Nanobody swaps against a Gammaproteobacteria RNA-binding protein

The target is an RNA-binding protein from Gammaproteobacteria, possibly one domain of it: MLDKKQKRHLKARAHPLRPVVLTGQLGLTEAVLAEIDRALTAHELIKVRINAEDRQARREMAQQICDRLDAELVQILGHVATLYRENPEE
The starting binder is a nanobody, and both chains are numbered sequentially as shown: QVQLVESGGGVVQTGDSLMLSCTVSGHTLRRFPVGWFRQTPRKQREFVAAISWSGRSAIYGNSVKGRFTVSRDNAKNMVYLRMNSLKPEDTAVYFCAVPSPTNILVESEERYDYWGQGTQVTVSS

A model of the two together, with the target as the first chain:
């Protein structure tokens, strides 16, 4: 969905943002998904801190979040995933 | 207010294919997934499939995985359920539905607020 130019633009917009949602030690619960969904609806571009055992598990969780919420994964830096989901126009 | 209308049901034979359609209309300010459920007189509604707004992601109930495919065409406000290799056990009233004000792919019928009237699919031996 996103091309290289779009990702580059979104990364620049995301750089100053602070994470708005944290995943807990219980992993990816329905409550966490609902919180991320609300944040994407409110802001379209967000950072989510992902608490996972290792880098591979973190990437897998980030992908699961995007699949469940129909969002794009812009990047993962350290423990923070940048997610994007455009709201429909009025 | 979201309105849903299913179509494409009918009587078919075991092994046949059938495609159901769901027309989604009404005013909405959000993107939404669509789920398919089915019901026989003896059971609670069974989850069949759900598809994300973009159509990139879909989930399927275990009894239909590999045989059914869900797709959507947002330009036409349509969601489709293609059912292959139909069995008598697939006989049911099929419903499409839209969940509460969340954009999450969910299997639980309790998470769905808007429902169509249903379309009957009968698979004979």
């Amino acid at each position: 969905m996103l091309d290289k130019k779009q990702k580059r633009h979104l990364k620049a917009r995301a750089h100053p943002l602070r994470p708005v949602v944290l995943t807990g030690q219980l992993g990816l619960t329905e409550a966490v998904l609902a919180e991320i969904d609300r944040a994407l609806t409110a802001h379209e571009l967000i950072k989510v801190r992902i608490n996972a055992e290792d880098r591979q598990a973190r990437r897998e969780m980030a992908q699961q979040i995007c699949d469940r919420l129909d969002a794009e994964l812009v990047q993962i830096l350290g423990h923070v995933a940048t997610l994007y989901r455009e709201n429909p126009e009025e | 207010q979201v309105q849903l209308v299913e179509s494409g049901g009918g009587v078919v034979q075991t092994g046949d294919s059938l495609m159901l359609s769901c027309t989604v209309s009404g005013h909405t300010l959000r993107r939404f997934p669509v789920g398919w459920f089915r019901q026989t007189p003896r059971k609670q509604r069974e989850f069949v499939a759900a598809i994300s707004w973009s159509g990139r992601s879909a989930i399927y109930g275990n009894s239909v995985k590999g045989r059914f495919t869900v797709s959507r065409d947002n330009a036409k406000n349509m969601v489709y359920l293609r059912m292959n290799s139909l069995k008598p056990e697939d006989t049911a009233v099929y419903f499409c539905a839209v969940p509460s004000p969340t954009n999450i792919l969910v299997e639980s019928e309790e998470r769905y607020d808007y429902w169509g009237q249903g379309t009957q699919v009968t698979v004979s031996s």
None of the nanobodies here was made or tested; the structures and the binding outcomes alike are computed.

Design 1. The first design carried three swaps on the starting nanobody: leucine 29 to isoleucine in CDR1, serine 52 to arginine in CDR2 and threonine 102 to asparagine in CDR3. It was much less likely to bind, by the model, so the starting design remained the best design so far. Before the swaps, the binder's Leu29 lay against the target's Glu90, Ser52 against Asp70, and Thr102 only grazed Asp37. Afterwards none of the three had a dependable placement. Arginine is far bulkier than serine, which may have hurt, but the three changes can't be separated.

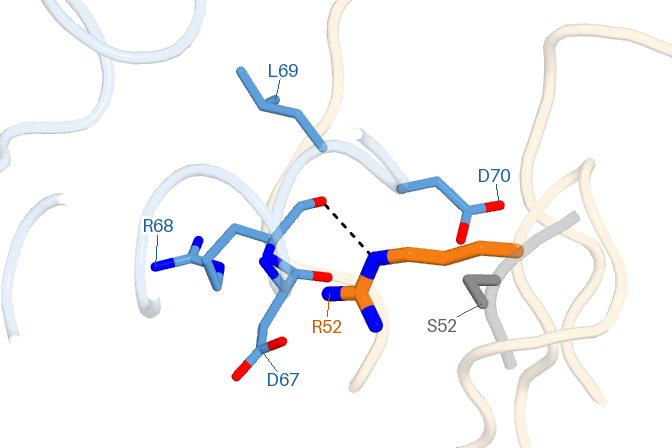
Serine 52 to arginine, with the old side chain gray, the new one orange and the target's Asp67, Arg68, Leu69 and Asp70 blue. In every panel, a dashed line is a polar contact in that particular model; a bond that most other predictions lack is treated as absent in the text.

Design 2. Next came a single swap in CDR3, leucine 105 to glutamine. It fell far behind in the prediction and was dropped. Leu105 had bonded to the target's Arg68 through its own backbone, which any residue could in principle do, yet the model found no reliable position for Gln105. The listed contacts don't explain that directly. One inference is that a greasy side chain suits this spot better than a polar one.

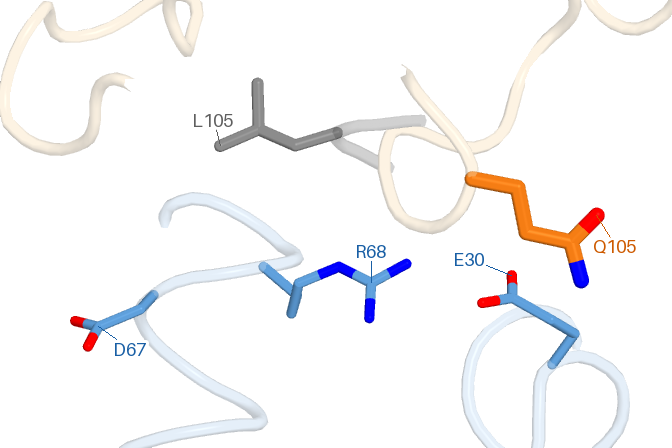
Leucine 105 to glutamine, laid onto the earlier design's pose, near the target's Glu30, Asp67 and Arg68.

Design 3. This one combined leucine 29 to arginine and arginine 31 to glutamine, both in CDR1, with arginine 56 to tyrosine in CDR2. It ranked far lower, and the starting design stayed in front. Arg31 had used its side chain to bond to the backbone of Glu86 while resting on Pro88. Arg56 had paired its positive charge with the target's Asp70 and Glu72. No trustworthy contacts remained at any of the three positions. Losing two positive charges beside an acidic surface may be part of the reason, though the swaps were not tried apart.

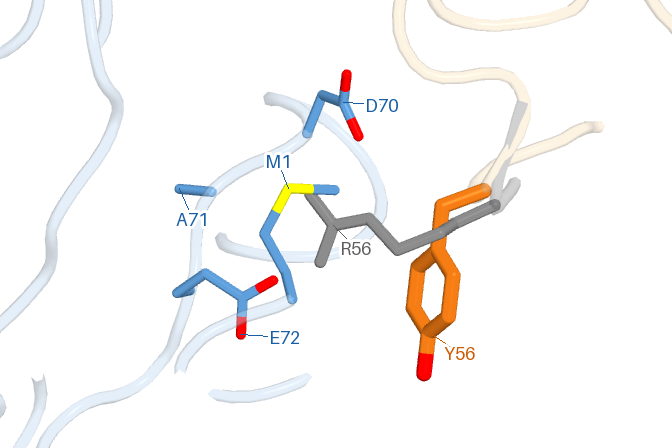
Arginine 56 to tyrosine, near the target's Met1, Asp70, Ala71 and Glu72.

Design 4. Here serine 57 in CDR2 became arginine, on its own. The result was a plain predicted loss, and the swap was not kept. Ser57 had reached the backbone of the target's Asp67 with its short side chain, and Arg57 had no settled place there. An arginine might be expected to like an aspartate, so the likelier problem is its length.

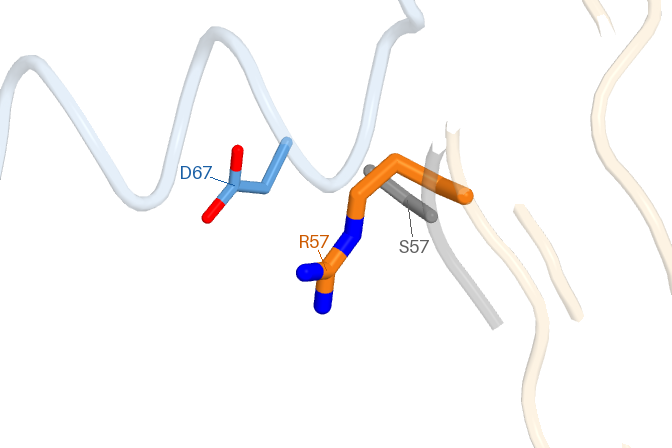
Serine 57 to arginine, near the target's Asp67.

Design 5. Serine 52 in CDR2 became threonine. This design came out ahead in the prediction and became the best design so far. Thr52 kept the contact with the target's Asp70 that Ser52 had made. Nearby, Arg56 now bonded to the backbone of Ala71, and Ser57 bonded to Asp67. Threonine is serine plus one methyl group, and that small extra bulk may have steadied this part of the loop.

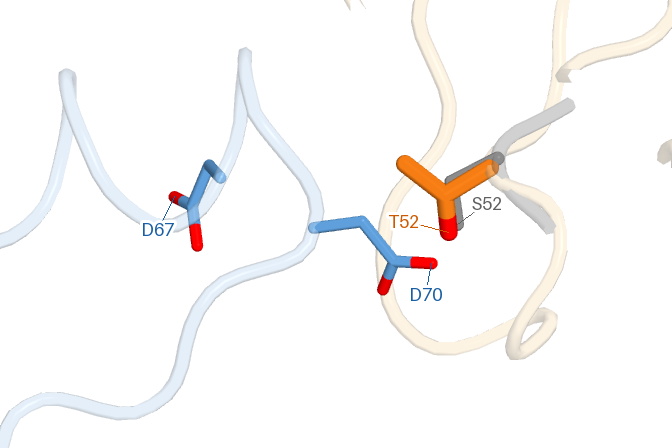
Serine 52 to threonine, near the target's Asp67 and Asp70.

Design 6. With Thr52 in place, arginine 31 in CDR1 was changed to tyrosine. The swap was less likely to bind, by the model, and was set aside. Arg31 had been resting on the target's Pro88, whereas Tyr31 only brushed it. This end of the target is rich in glutamate, so giving up a positive charge for a neutral ring is a plausible cause.

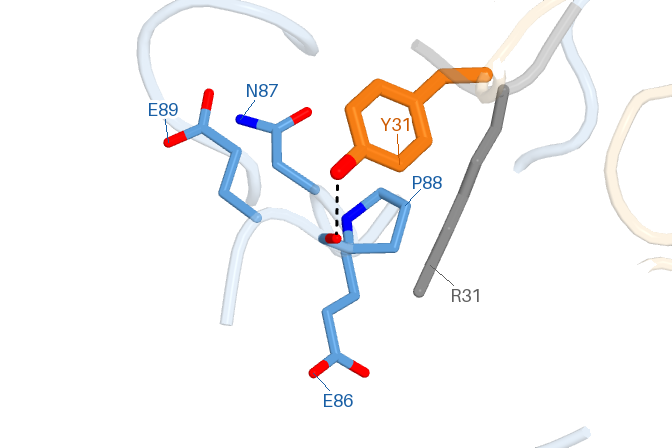
Arginine 31 to tyrosine, near the target's Glu86, Asn87, Pro88 and Glu89.

Design 7. Three swaps went in together: threonine 52 to aspartate and serine 57 to asparagine in CDR2, and threonine 102 to aspartate in CDR3. The predicted loss was large, and the best design so far was unchanged. Thr52 had sat against the target's Asp70, Ser57 had bonded to Asp67, and Thr102 had bonded to Asp37. All three contacts became unreadable. Two of the swaps set a new negative charge beside a target aspartate, and like charges repel, but the trial can't say which swap did the harm.

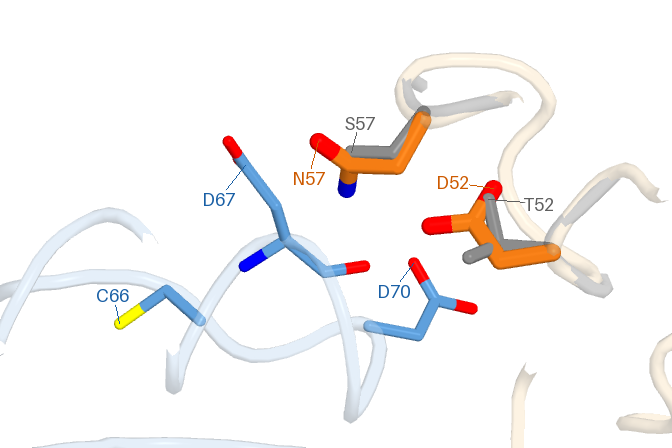
Serine 57 to asparagine and threonine 52 to aspartate, laid onto the earlier design's pose, near the target's Cys66, Asp67 and Asp70.

Design 8. Serine 57 was tried again, this time as glycine. It ranked far lower and was not carried forward. Ser57 had both touched the target's Asp67 and bonded to it. Glycine has no side chain to do either, which is probably the reason, and the model had no firm placement for it.

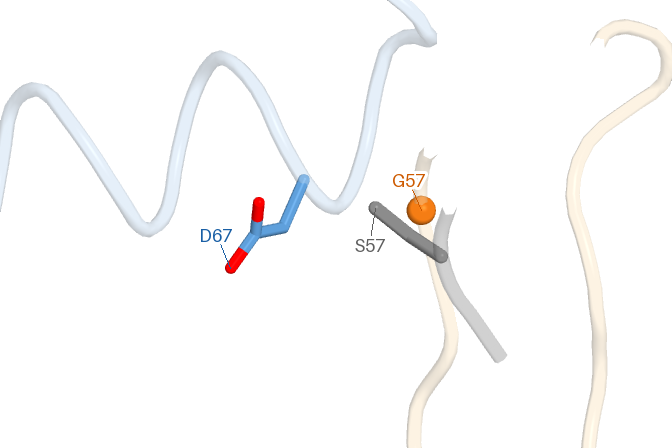
Serine 57 to glycine, near the target's Asp67.

Design 9. In CDR3, asparagine 103 became proline. The prediction was about level with the best design so far, so the swap was not adopted. Asn103 had bonded to the target's Asp37 through both backbone and side chain, and had rested on Arg85. Pro103 kept only a contact with Asp37. Elsewhere, Ser57 lost its bond to Asp67, and Ile104 lost its contacts with Asp37 and Leu69. Why so many lost contacts cost so little is not clear from the model.

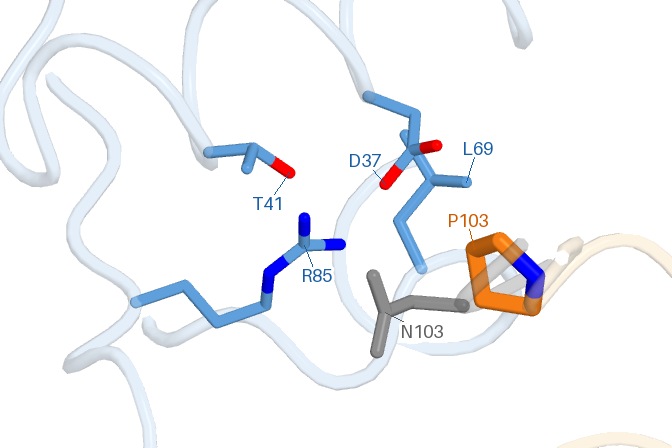
Asparagine 103 to proline, near the target's Asp37, Thr41, Leu69 and Arg85.

Design 10. Valine 106, also in CDR3, was changed to serine. This was a predicted gain, and the serine was carried forward. Val106 had made no steady contact with the target, and Ser106 did little more than skim Arg68. Around it, Arg56 gained a charge pairing with Asp67, while Asn103 lost a bond to Asp37. These changes are mixed and explain the improvement only weakly.

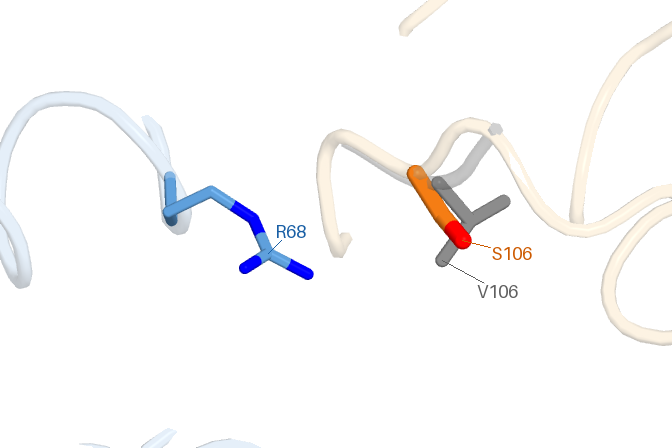
Valine 106 to serine, near the target's Arg68.

Design 11. Three swaps arrived at once: phenylalanine 32 to glycine in CDR1, and serine 100 to glycine and asparagine 103 to tyrosine in CDR3. Together they ranked higher, and all three were kept in the new best design so far. Positions 32 and 100 had no steady contact with the target before or after. Tyr103 held the backbone bond to Asp37 and stayed against Arg85, and neighboring Thr102 now bonded to Asp37. Against that, Arg56 lost its pairing with Asp67. Tyrosine's larger surface may help beside Arg85, but the credit belongs to the set.

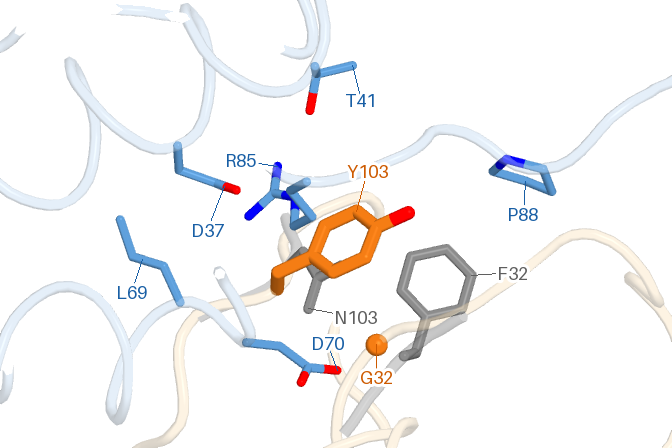
Asparagine 103 to tyrosine and phenylalanine 32 to glycine, near the target's Asp37, Thr41, Leu69, Asp70, Arg85 and Pro88.

Design 12. Serine 57 to asparagine was now tested alone. It made next to no difference in the prediction, and serine was retained. Asn57 reproduced what Ser57 had done, touching the target's Asp67 and bonding to its backbone. Both side chains are short and polar, which likely makes them interchangeable here.

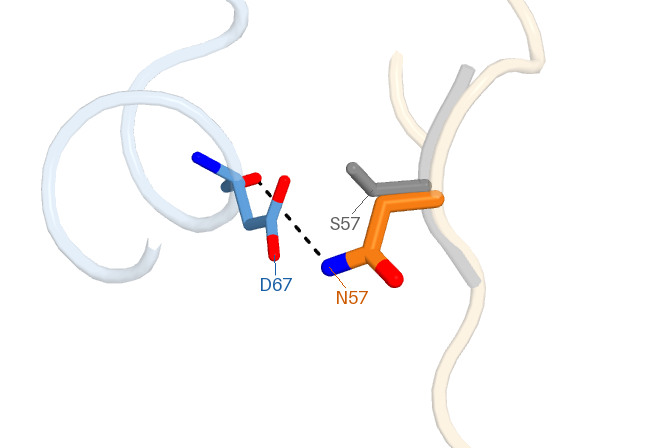
Serine 57 to asparagine, near the target's Asp67.

Design 13. Isoleucine 104 in CDR3 became proline. It was far less likely to bind, by the model, and was rejected. Ile104 had nestled against the target's Leu33, Ala34, Asp37 and Leu69. Pro104 still met all of these but Asp37, yet the whole binder shifted, and Ser57 let go of Asp67. Proline is smaller and more rigid than isoleucine, so it probably fills this greasy site less well.

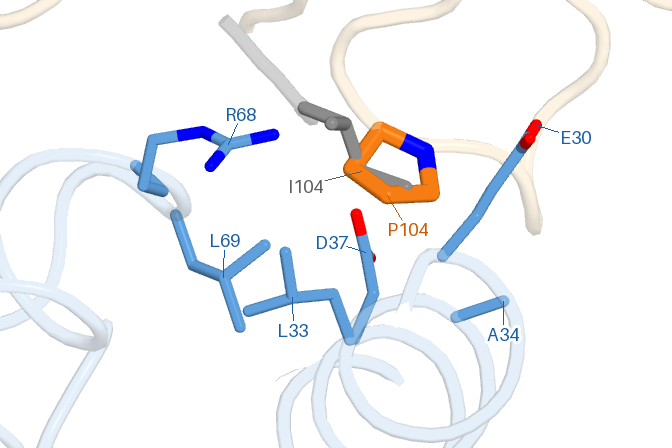
Isoleucine 104 to proline, near the target's Glu30, Leu33, Ala34, Asp37, Arg68 and Leu69.

Design 14. Next door, threonine 102 was changed to tryptophan. The design came out far behind, and threonine stayed. Thr102 had bonded to the target's Asp37; Trp102 leaned on Ala34 instead. The backbone bonds from Trp53 to Asp70 and from Tyr103 to Asp37 also disappeared. The likely culprit is sheer size, with a large ring crowding a place that had held a small polar residue.

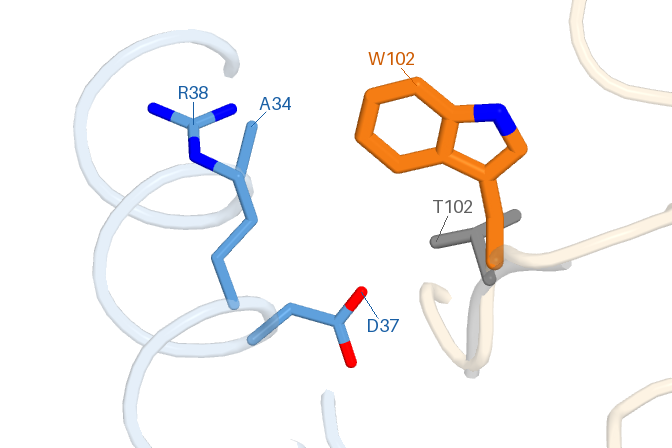
Threonine 102 to tryptophan, near the target's Ala34, Asp37 and Arg38.

Design 15. This design joined arginine 30 to serine in CDR1, serine 57 to asparagine in CDR2 and proline 101 to lysine in CDR3. It landed about even with the best design so far, and none of the swaps was taken up. Position 30 had no steady contact with the target either way, and position 101 stayed at the fringe of Asp37. Asn57 again matched Ser57 at Asp67. With the contacts so little altered, a flat result is unsurprising.

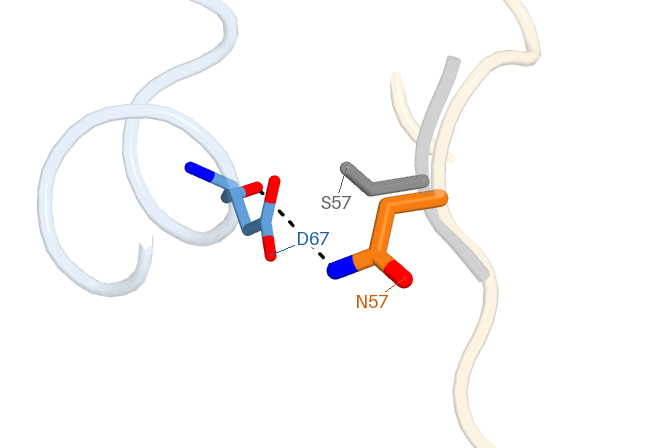
Serine 57 to asparagine, near the target's Asp67.

Design 16. Finally, arginine 111 in CDR3 became leucine. The prediction hardly moved, and arginine was kept. Arg111 had paired its charge with the target's Glu30, and Leu111 made no steady contact at all. The inference is that this charge pair, though present in the model, adds little to predicted binding.

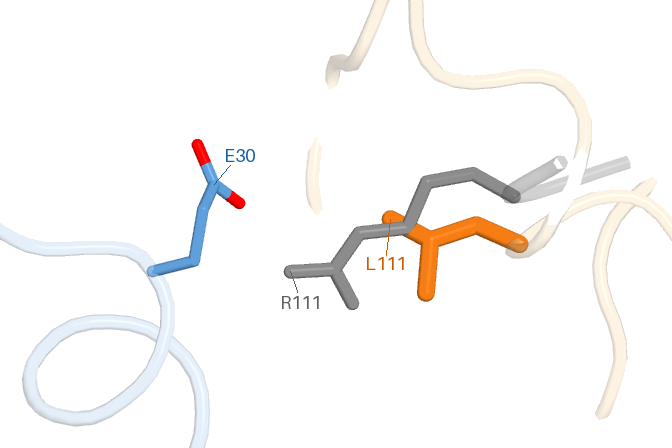
Arginine 111 to leucine, near the target's Glu30.

The overall best was therefore design 11, which carries threonine 52, serine 106, glycine 32, glycine 100 and tyrosine 103, and ranked far above the starting nanobody in the prediction: QVQLVESGGGVVQTGDSLMLSCTVSGHTLRRGPVGWFRQTPRKQREFVAAITWSGRSAIYGNSVKGRFTVSRDNAKNMVYLRMNSLKPEDTAVYFCAVPGPTYILSESEERYDYWGQGTQVTVSS

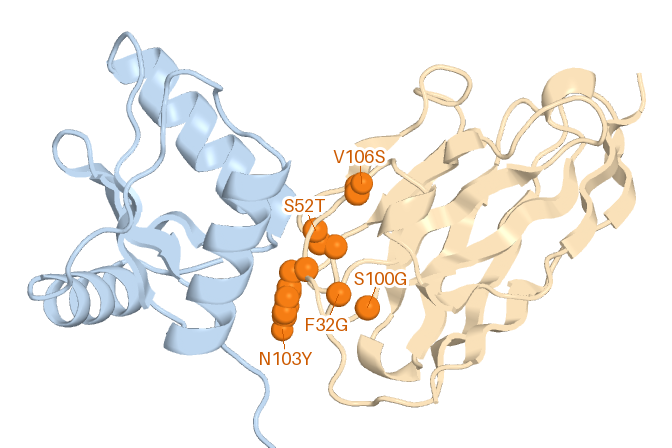
The whole final complex, target pale blue and binder pale orange, with the side chains that differ from the start as orange spheres.

What does this target want from a binder? The predictions favor a greasy, well-filling side chain at position 104, against Leu33, Ala34 and Leu69, and leucine rather than glutamine at 105, beside Arg68. At 57 they favor a short polar side chain that can reach Asp67: serine and asparagine served equally, while glycine was too little and arginine probably too much. At 52, threonine did better than serine beside Asp70; arginine and aspartate there appeared only in failed combinations.

Arginine is favored over tyrosine at 31, near the glutamate-rich end of the target. Arginine at 56 also looks useful near Asp70 and Glu72, though it was replaced only alongside other swaps. At 102, a small residue that can bond to Asp37 is preferred to tryptophan. Tyrosine at 103 came in with a winning set, so its own share is unknown, and proline there was roughly neutral on an earlier background. The charge at 111 seems optional.

What to avoid, on these predictions, is bulk at 57 and 102 and proline at 104. New negative charge facing the target's aspartates is a reasonable worry too, though it was never tested alone.